Binder variants against xanthine-guanine phosphoribosyltransferase

The target is xanthine-guanine phosphoribosyltransferase from Gammaproteobacteria.

Target sequence: MSEKYVVTWDMFQMHARRLSERLLPASQWKGIIAVSRGGLFPAAVLARELGLRHIETVCIASYHDHNNQGELQVLHAAQVPNGGEGFIVVDDLVDTGNTARAIRQMYPNAKFVTVFAKPAGAELVDDYVIDIPQNTWIEQPWDLGLTFVPPLSRK

Starting binder sequence: GETLRIYYKGKLVYEEEVKSIENTTYYDFDDRVVVSVIYYDKNGEYLVLQVIIDKKTGEAEAFKFKIPQ

The predicted pose of the binder on its target:
């Protein structure tokens, strides 16, 4: 089934604010760990809505060569005590769940949330806002101008 | 209930009987108009409806995504 979801900034903010509502009361949290890069965007909304000033990152990239596709590399991981207890780890989307599995190993006691979830990864997050069918193409607002815009570094 | 109606250039392009409407937004891109609605359908399901209207052809497509409670 071929579907698409064009996520505007207005819609993204509303979804991220709804995610924030599910994380109340704010007093239970020490901080946020954003999964770079997509997680940076909902992390800003969560931080504002929950009044959290301790914001960390975890940077996971797919390593690619001609013999191995989709292997993950951790480029940076915030060091937080007690397996991340009291921290919210946030990403924008869980798809196949590879990143989610890595997050669970690094931060077993953190609350892991996303804005969007596809079926293949949905069971690996603690909460999310929107069910997205597995084959749906998501256009995120940071990739959109009036049409798709390539990153400036590739001009 | 209510009736959700979306018009483009005076023509009705989407209609649905719904329980209630929470939010409506639209965005005017170069090649398309995107109308997004957060609402409860007639059965009480919490959804995002997105109607994408191609500016060149005037054709509209509708997509729905569930927001679990």
């Amino acid at each position: 089934m071929s579907e698409k979801y064009v996520v505007t900034w207005d819609m993204f903010q509303m979804h991220a604010r709804r995610l924030s509502e599910r994380l109340l009361p704010a007093s239970q949290w020490k901080g946020i760990i954003a999964v770079s890069r997509g997680g940076l965007f909902p992390a800003a909304v969560l931080a504002r809505e929950l009044g959290l000033r301790h914001i960390e990152t975890v940077c996971i990239a797919s390593y690619h060569d001609h013999n191995n596709q989709g292997e993950l590399q951790v480029l940076h991981a915030a060091q937080v005590p007690n397996g991340g207890e009291g921290f919210i780890v946030v990403d924008d989307l869980v798809d196949t769940g590879n990143t989610a599995r890595a997050i669970r190993q690094m931060y077993p006691n953190a609350k892991f949330v996303t804005v969007f979830a596809k079926p293949a990864g949905a069971e690996l997050v603690d909460d999310y806002v929107i069910d997205i069918p597995q084959n749906t193409w998501i256009e995120q607002p940071w990739d959109l101008g009036l049409t798709f815009v390539p990153p400036l570094s590739r001009k | 209930g209510e009736t959700l109606r979306i018009y483009y250039k005076g023509k009705l392009v989407y209609e649905e009987e719904v329980k209630s409407i929470e939010n409506t937004t639209y965005y005017d891109f170069d090649d398309r108009v995107v109308v997004s609605v957060i609402y409860y359908d007639k059965n009480g399901e919490y959804l995002v409806l997105q109607v994408i209207i191609d500016k060149k052809t005037g054709e509209a497509e509708a997509f729905k995504f569930k927001i679990p409670q």

All structures and outcomes here are computed rather than measured, and real binding may differ.

The first trial, Lys66→Leu, leaves predicted binding about the same, so the start remains the running best. Either residue, in the binder's fifth strand, forms a backbone-to-backbone hydrogen bond with target Asp131. Such a bond needs no particular side chain, which may explain the tolerance.

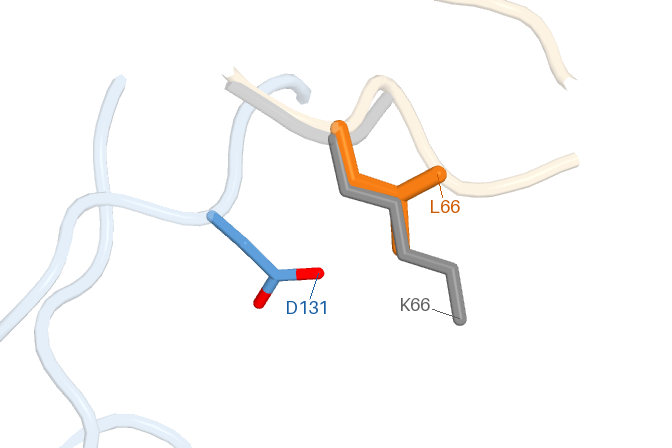
Lys66→Leu beside target Asp131, with the old side chain gray, the new one orange and the target's residues blue. Each close-up shows one of several predicted models, with close polar atoms joined by dashes; only those that persist from model to model count as bonds in the text.

Ile67→Val is expected to hurt and is not kept. In the binder's terminal loop, isoleucine rests against target Val129, whereas valine touches Arg18, Val129 and Ile130. The smaller residue has more neighbors, so the contacts do not explain the loss.

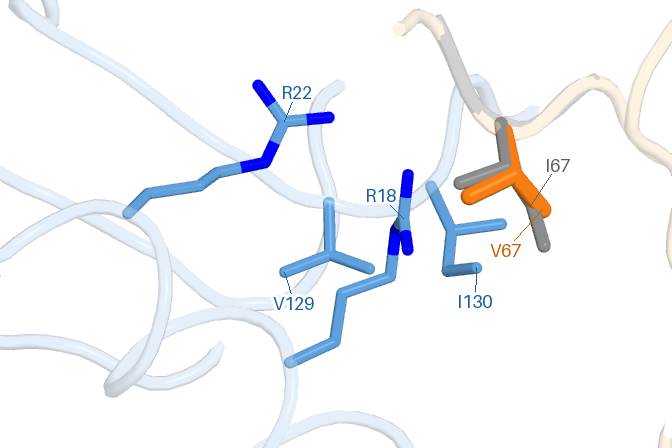
Ile67→Val with target Arg18, Arg22, Val129 and Ile130.

With Ile38→Gln + Gln69→Arg, predicted binding is far weaker, and the pair is dropped. Binder Ile38, in the third strand, originally lies against Met11 and Met14 of a target helix, while Gln69 hydrogen-bonds to target Arg18. The variant cannot be placed reliably. A polar amide among methionines or a positive charge near arginine could each be responsible.

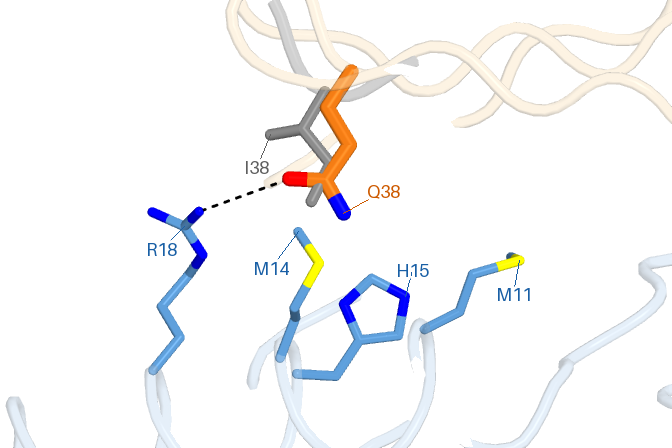
Ile38→Gln with target Met11, Met14, His15 and Arg18.

Phe63→Leu is computed to be roughly neutral and is not adopted. The fifth-strand ring touches target Glu3 and Lys4, while leucine reaches only Glu3. In this design, that contact with Lys4 appears dispensable.

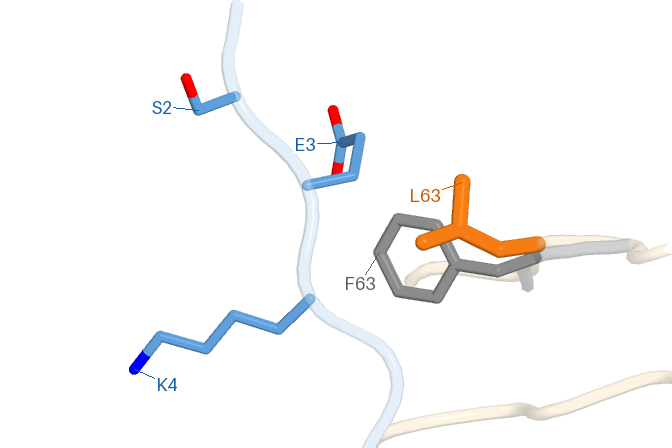
Phe63→Leu with target Ser2, Glu3 and Lys4.

Arg32→Lys + Phe63→Tyr is computed to be unfavorable and is set aside. The binder's third-strand arginine forms a salt bridge with target Glu139; lysine loses it and sits near the like charge of target Lys4. Tyrosine meets target Ser2 instead of Glu3 and Lys4. Trading attraction for repulsion is a plausible cause, though the mutations are not separated.

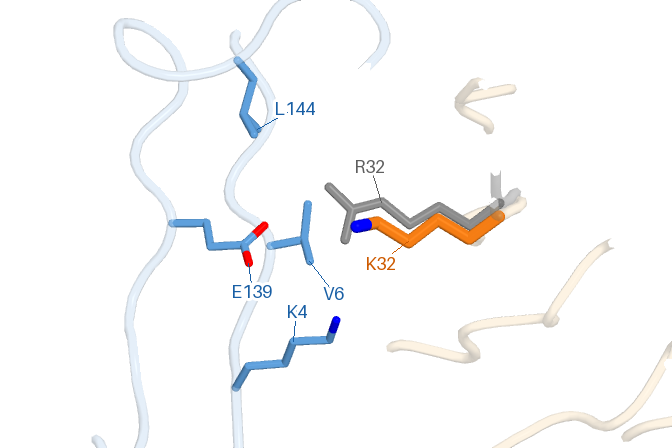
Arg32→Lys with target Lys4, Val6, Glu139 and Leu144.

Pro68→Thr makes predicted binding far stronger and becomes the running best. Proline, in the terminal loop, touches target Tyr128 and Asp131 and hydrogen-bonds through its backbone to Arg22. Threonine keeps that bond, lies against Tyr128 and Val129, and adds side-chain hydrogen bonds to Arg22 and the backbone of Tyr128 and Val129. It also pairs backbone to backbone with Val129. The gain probably comes from the hydroxyl and backbone NH that proline lacks. Elsewhere, target Arg18 gains a salt bridge with binder Glu22 and a hydrogen bond with binder Tyr46, and binder Val48 reaches target Met11.

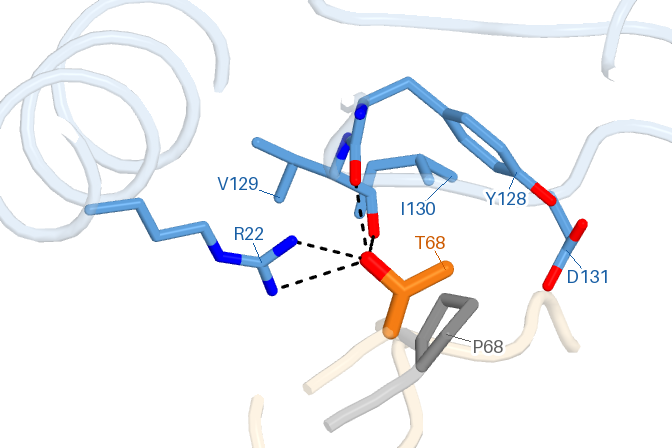
Pro68→Thr with target Arg22 and Tyr128 through Asp131.

Asn23→Tyr + Gln50→Asn is expected to help, and both mutations are carried forward. In the second strand, tyrosine covers target Met11 as well as the Met14 that asparagine touched, and aromatic rings generally suit methionine. In the fourth, the shorter amide retains contact with target Tyr5 and a hydrogen bond to the Val6 backbone, but no longer nestles against Val6. Binder Thr25 gains a hydrogen bond to target Asp10 and binder Glu61 a salt bridge with target Lys4, while binder Tyr27 loosens from target Thr8. Neither mutation can be credited alone.

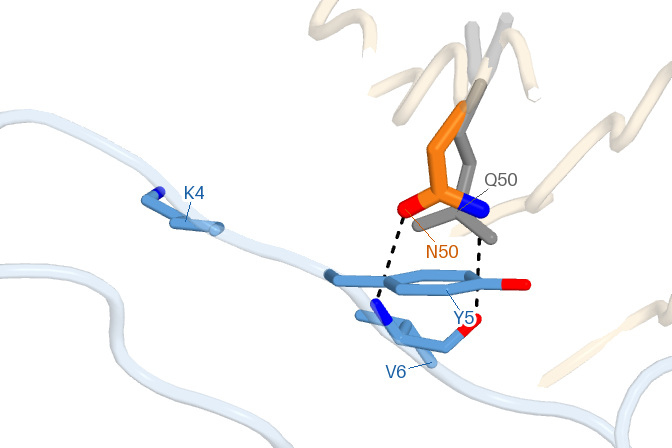
Gln50→Asn with target Lys4, Tyr5 and Val6.

Predicted binding is weaker with Asp31→Asn + Ile67→Thr, so the running best stands. Binder loop residue 31 only grazes the target near Leu146 in either form. Binder Ile67 now lies against target Ile130, as does threonine. The contacts reveal little, though a smaller, more polar side chain may suit that nonpolar neighbor less well.

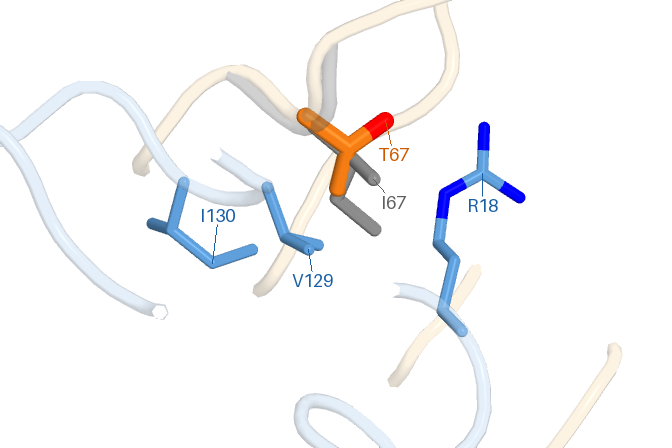
Ile67→Thr with target Arg18, Val129 and Ile130.

Val34→Leu + Glu61→Met is expected to hurt and is discarded. Third-strand residue 34 touches target Val6 either way, but methionine in the fifth strand exchanges the salt bridge with target Lys4 for contact with Met1. Binder Tyr27 gains contacts, while binder Asp30 loses its backbone bond to target Leu146 and binder Ile52 leaves target Val6. Either the added bulk or the lost charge could matter.

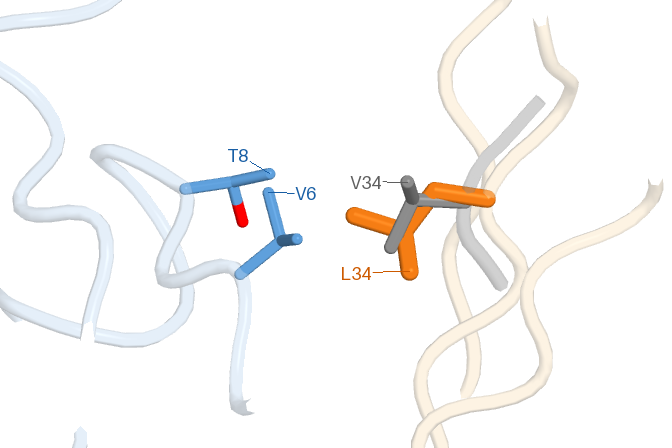
Val34→Leu with target Val6 and Thr8.

Phe63→Met is computed to be unfavorable, and phenylalanine stays. Methionine keeps target Glu3 and loses Lys4, but leucine did so earlier without evident cost. The difference may lie in the wider changes here: target Lys4 loses its salt bridge with binder Glu61 and lies near the positive binder Arg32, while binder Phe29 and Asp30 lose interactions with target Leu146.

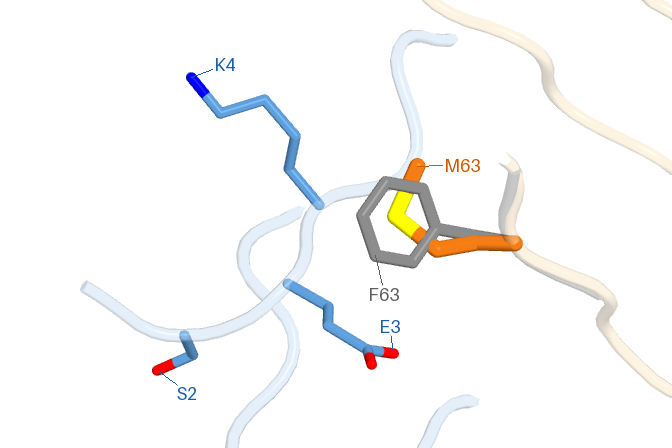
Phe63→Met with target Ser2, Glu3 and Lys4.

Asp30→Met + Asn50→Phe gives far weaker predicted binding and is rejected. In the running best, the binder's loop residue Asp30 bonds to the backbone of target Leu146, and Asn50 to that of target Val6. No dependable arrangement emerges for the variant. Phenylalanine cannot replace the amide's hydrogen bond and may crowd the site, although the loop mutation could also contribute.

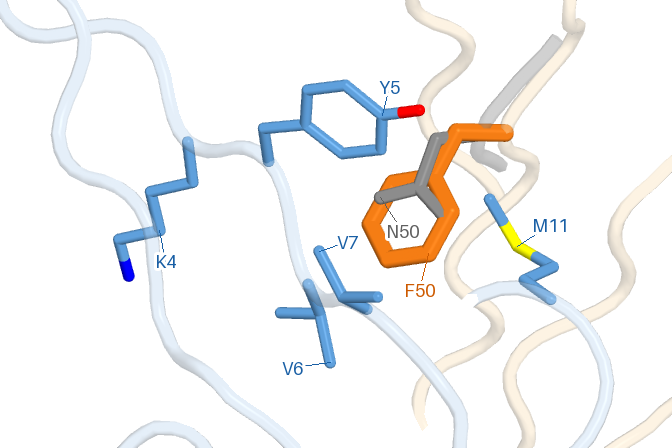
Asn50→Phe with target Lys4 through Val7 and Met11.

Tyr46→Arg + Ile67→Gln is expected to hurt greatly, and neither is kept. Fourth-strand Tyr46 lies along target Arg18 and hydrogen-bonds to it; arginine stays in contact but replaces that bond with a like charge. Glutamine keeps target Ile130 and also touches Arg18. Repulsion is a likely contributor, perhaps compounded by the loss of nonpolar isoleucine.

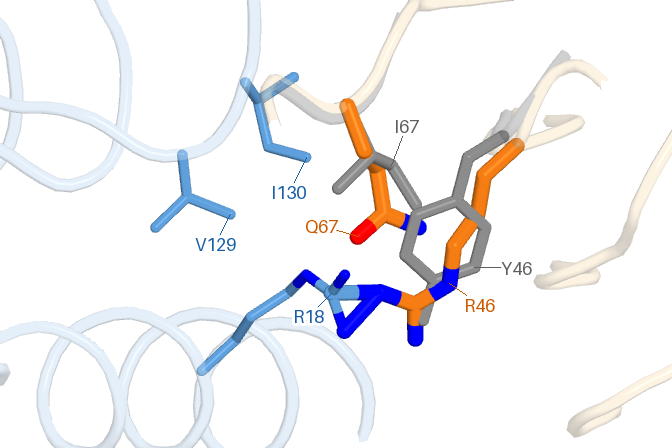
Tyr46→Arg + Ile67→Gln with target Arg18, Val129 and Ile130.

With Thr25→Ser + Tyr27→Asn, predicted binding is stronger, giving a new running best. Both sit in the second strand. Serine preserves the hydrogen bond to target Asp10 but gives up threonine's close fit against Asp10 and Met11. Asparagine settles against target Thr8, which tyrosine only brushed. Binder Phe29 shifts from target Val6 to Thr8, binder Val34 also reaches Thr8, and binder Tyr23 meets Asp10. Smaller side chains may together let the sheet sit closer.

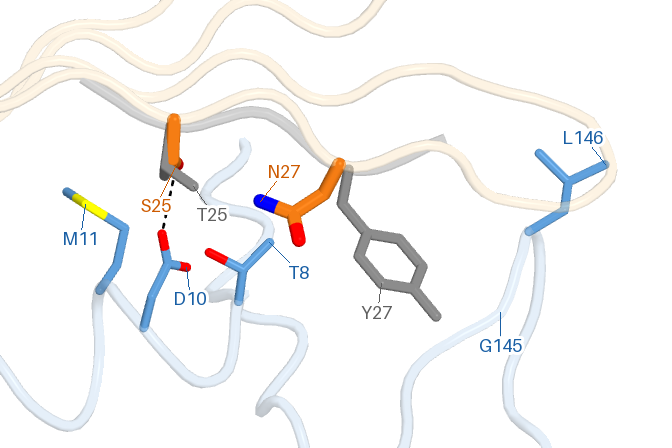
Thr25→Ser + Tyr27→Asn with target Thr8, Asp10, Met11, Gly145 and Leu146.

Phe65→Arg + Ile67→Trp is computed to be strongly unfavorable and is dropped. Fifth-strand Phe65 nestles among target Lys4, Tyr5, Ile132, Pro133 and Thr136, and binder Ile67 adjoins target Ile130. The variant's placement is too uncertain to assign contacts. A charge in the ring's partly nonpolar site, an oversized tryptophan, or both may disrupt the fit.

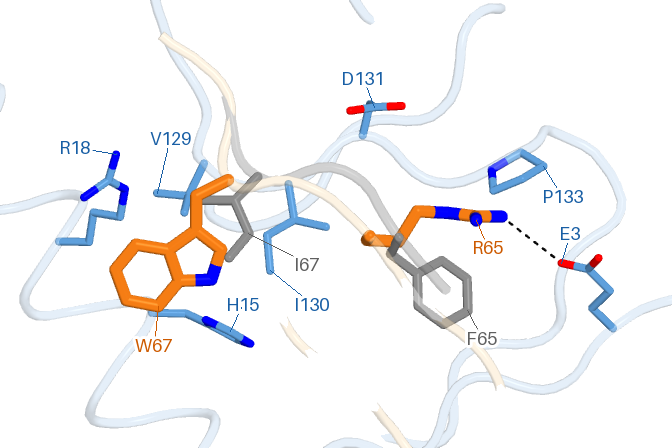
Phe65→Arg + Ile67→Trp with target Glu3, His15, Arg18, Val129 through Asp131 and Pro133.

Glu22→Trp + Val34→Leu weakens predicted binding, leaving the running best unchanged. Second-strand Glu22 forms a salt bridge with target Arg18, whereas tryptophan finds no lasting partner. Leucine retains target Val6 but loses Thr8, and binder Phe29 parts from target Leu144. Leucine now features in two unfavorable pairs, which suggests a poor fit without isolating it.

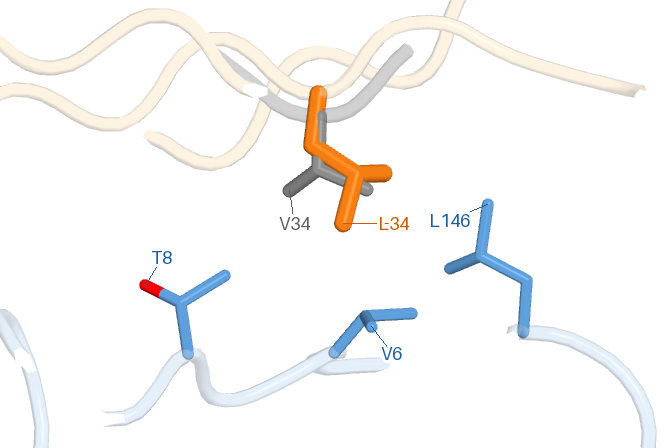
Val34→Leu with target Val6, Thr8 and Leu146.

Predicted binding is far weaker after Ser36→Val, so serine is retained. Both third-strand residues touch target Met11, but other contacts disappear: binder Val34 with target Thr8, binder Tyr46's snug fit against target Arg18, and binder Val48 with Met11. The branched side chain may act as a wedge between the surfaces.

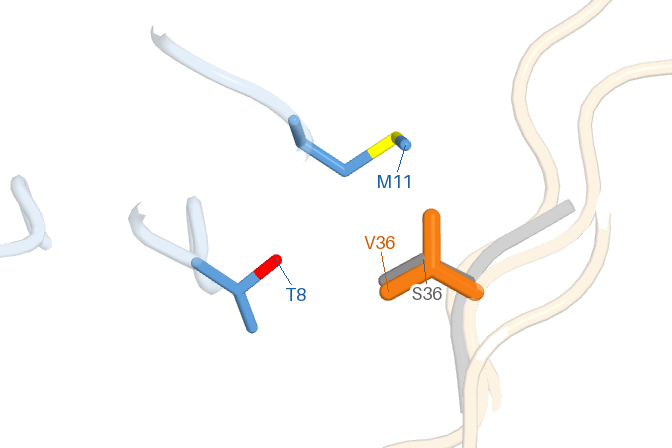
Ser36→Val with target Thr8 and Met11.

Glu22→Val is expected to make little difference and is not carried forward. Valine has no stable target contact. Target Arg18 loses both the salt bridge and its hydrogen bond with binder Tyr46, but gains a bond to the backbone of binder Thr68. The bridge thus seems replaceable, and its loss alone is unlikely to explain the result of Glu22→Trp + Val34→Leu.

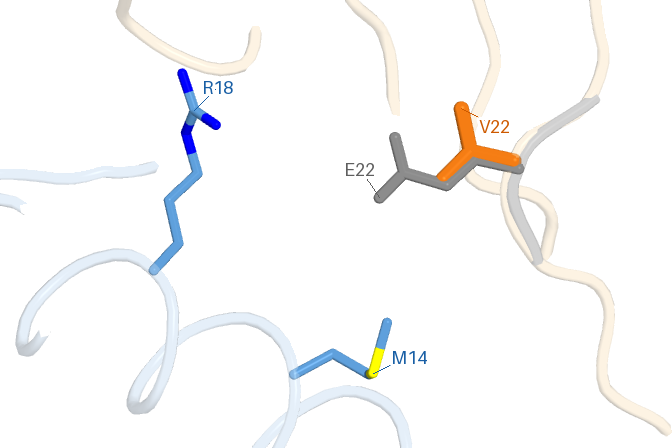
Glu22→Val with target Met14 and Arg18.

The best design overall carries Asn23→Tyr + Thr25→Ser + Tyr27→Asn + Gln50→Asn + Pro68→Thr. Its interface is modelled with confidence, and its predicted binding is far stronger than that of the start.

Final binder sequence: GETLRIYYKGKLVYEEEVKSIEYTSYNDFDDRVVVSVIYYDKNGEYLVLNVIIDKKTGEAEAFKFKITQ

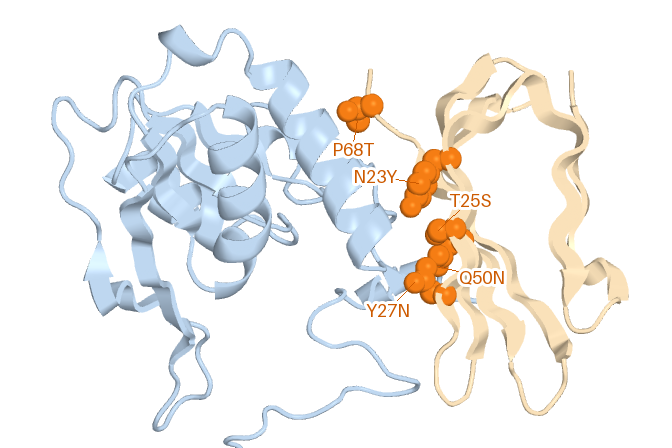
The final complex, with the target pale blue, the binder pale orange and side chains that differ from the start as orange spheres.

The predictions most clearly favor threonine at binder position 68, able to hydrogen-bond with target Arg22 and the backbone of Tyr128 and Val129. Over target Met11 and Met14 they favor aromatic or nonpolar binder residues, Tyr23 and Ile38, beside a small Ser36. Compact polar residues at binder positions 25, 27 and 50 appear to suit target Asp10, Thr8 and the Val6 backbone, respectively. The favored binder also keeps Arg32 opposite target Glu139, Tyr46 against Arg18, Glu61 and Phe63 by Lys4, Phe65 between Tyr5 and Pro133, and Ile67 against Ile130. Many of these preferences rest on paired mutations and are correspondingly less certain.

The predictions disfavor valine at binder position 36, methionine at 63 and valine at 67, where no replacement tried is part of an improvement. Paired mutations also caution against extra bulk at 34 or 50, polarity at 38, and positive charge at 46 or 65.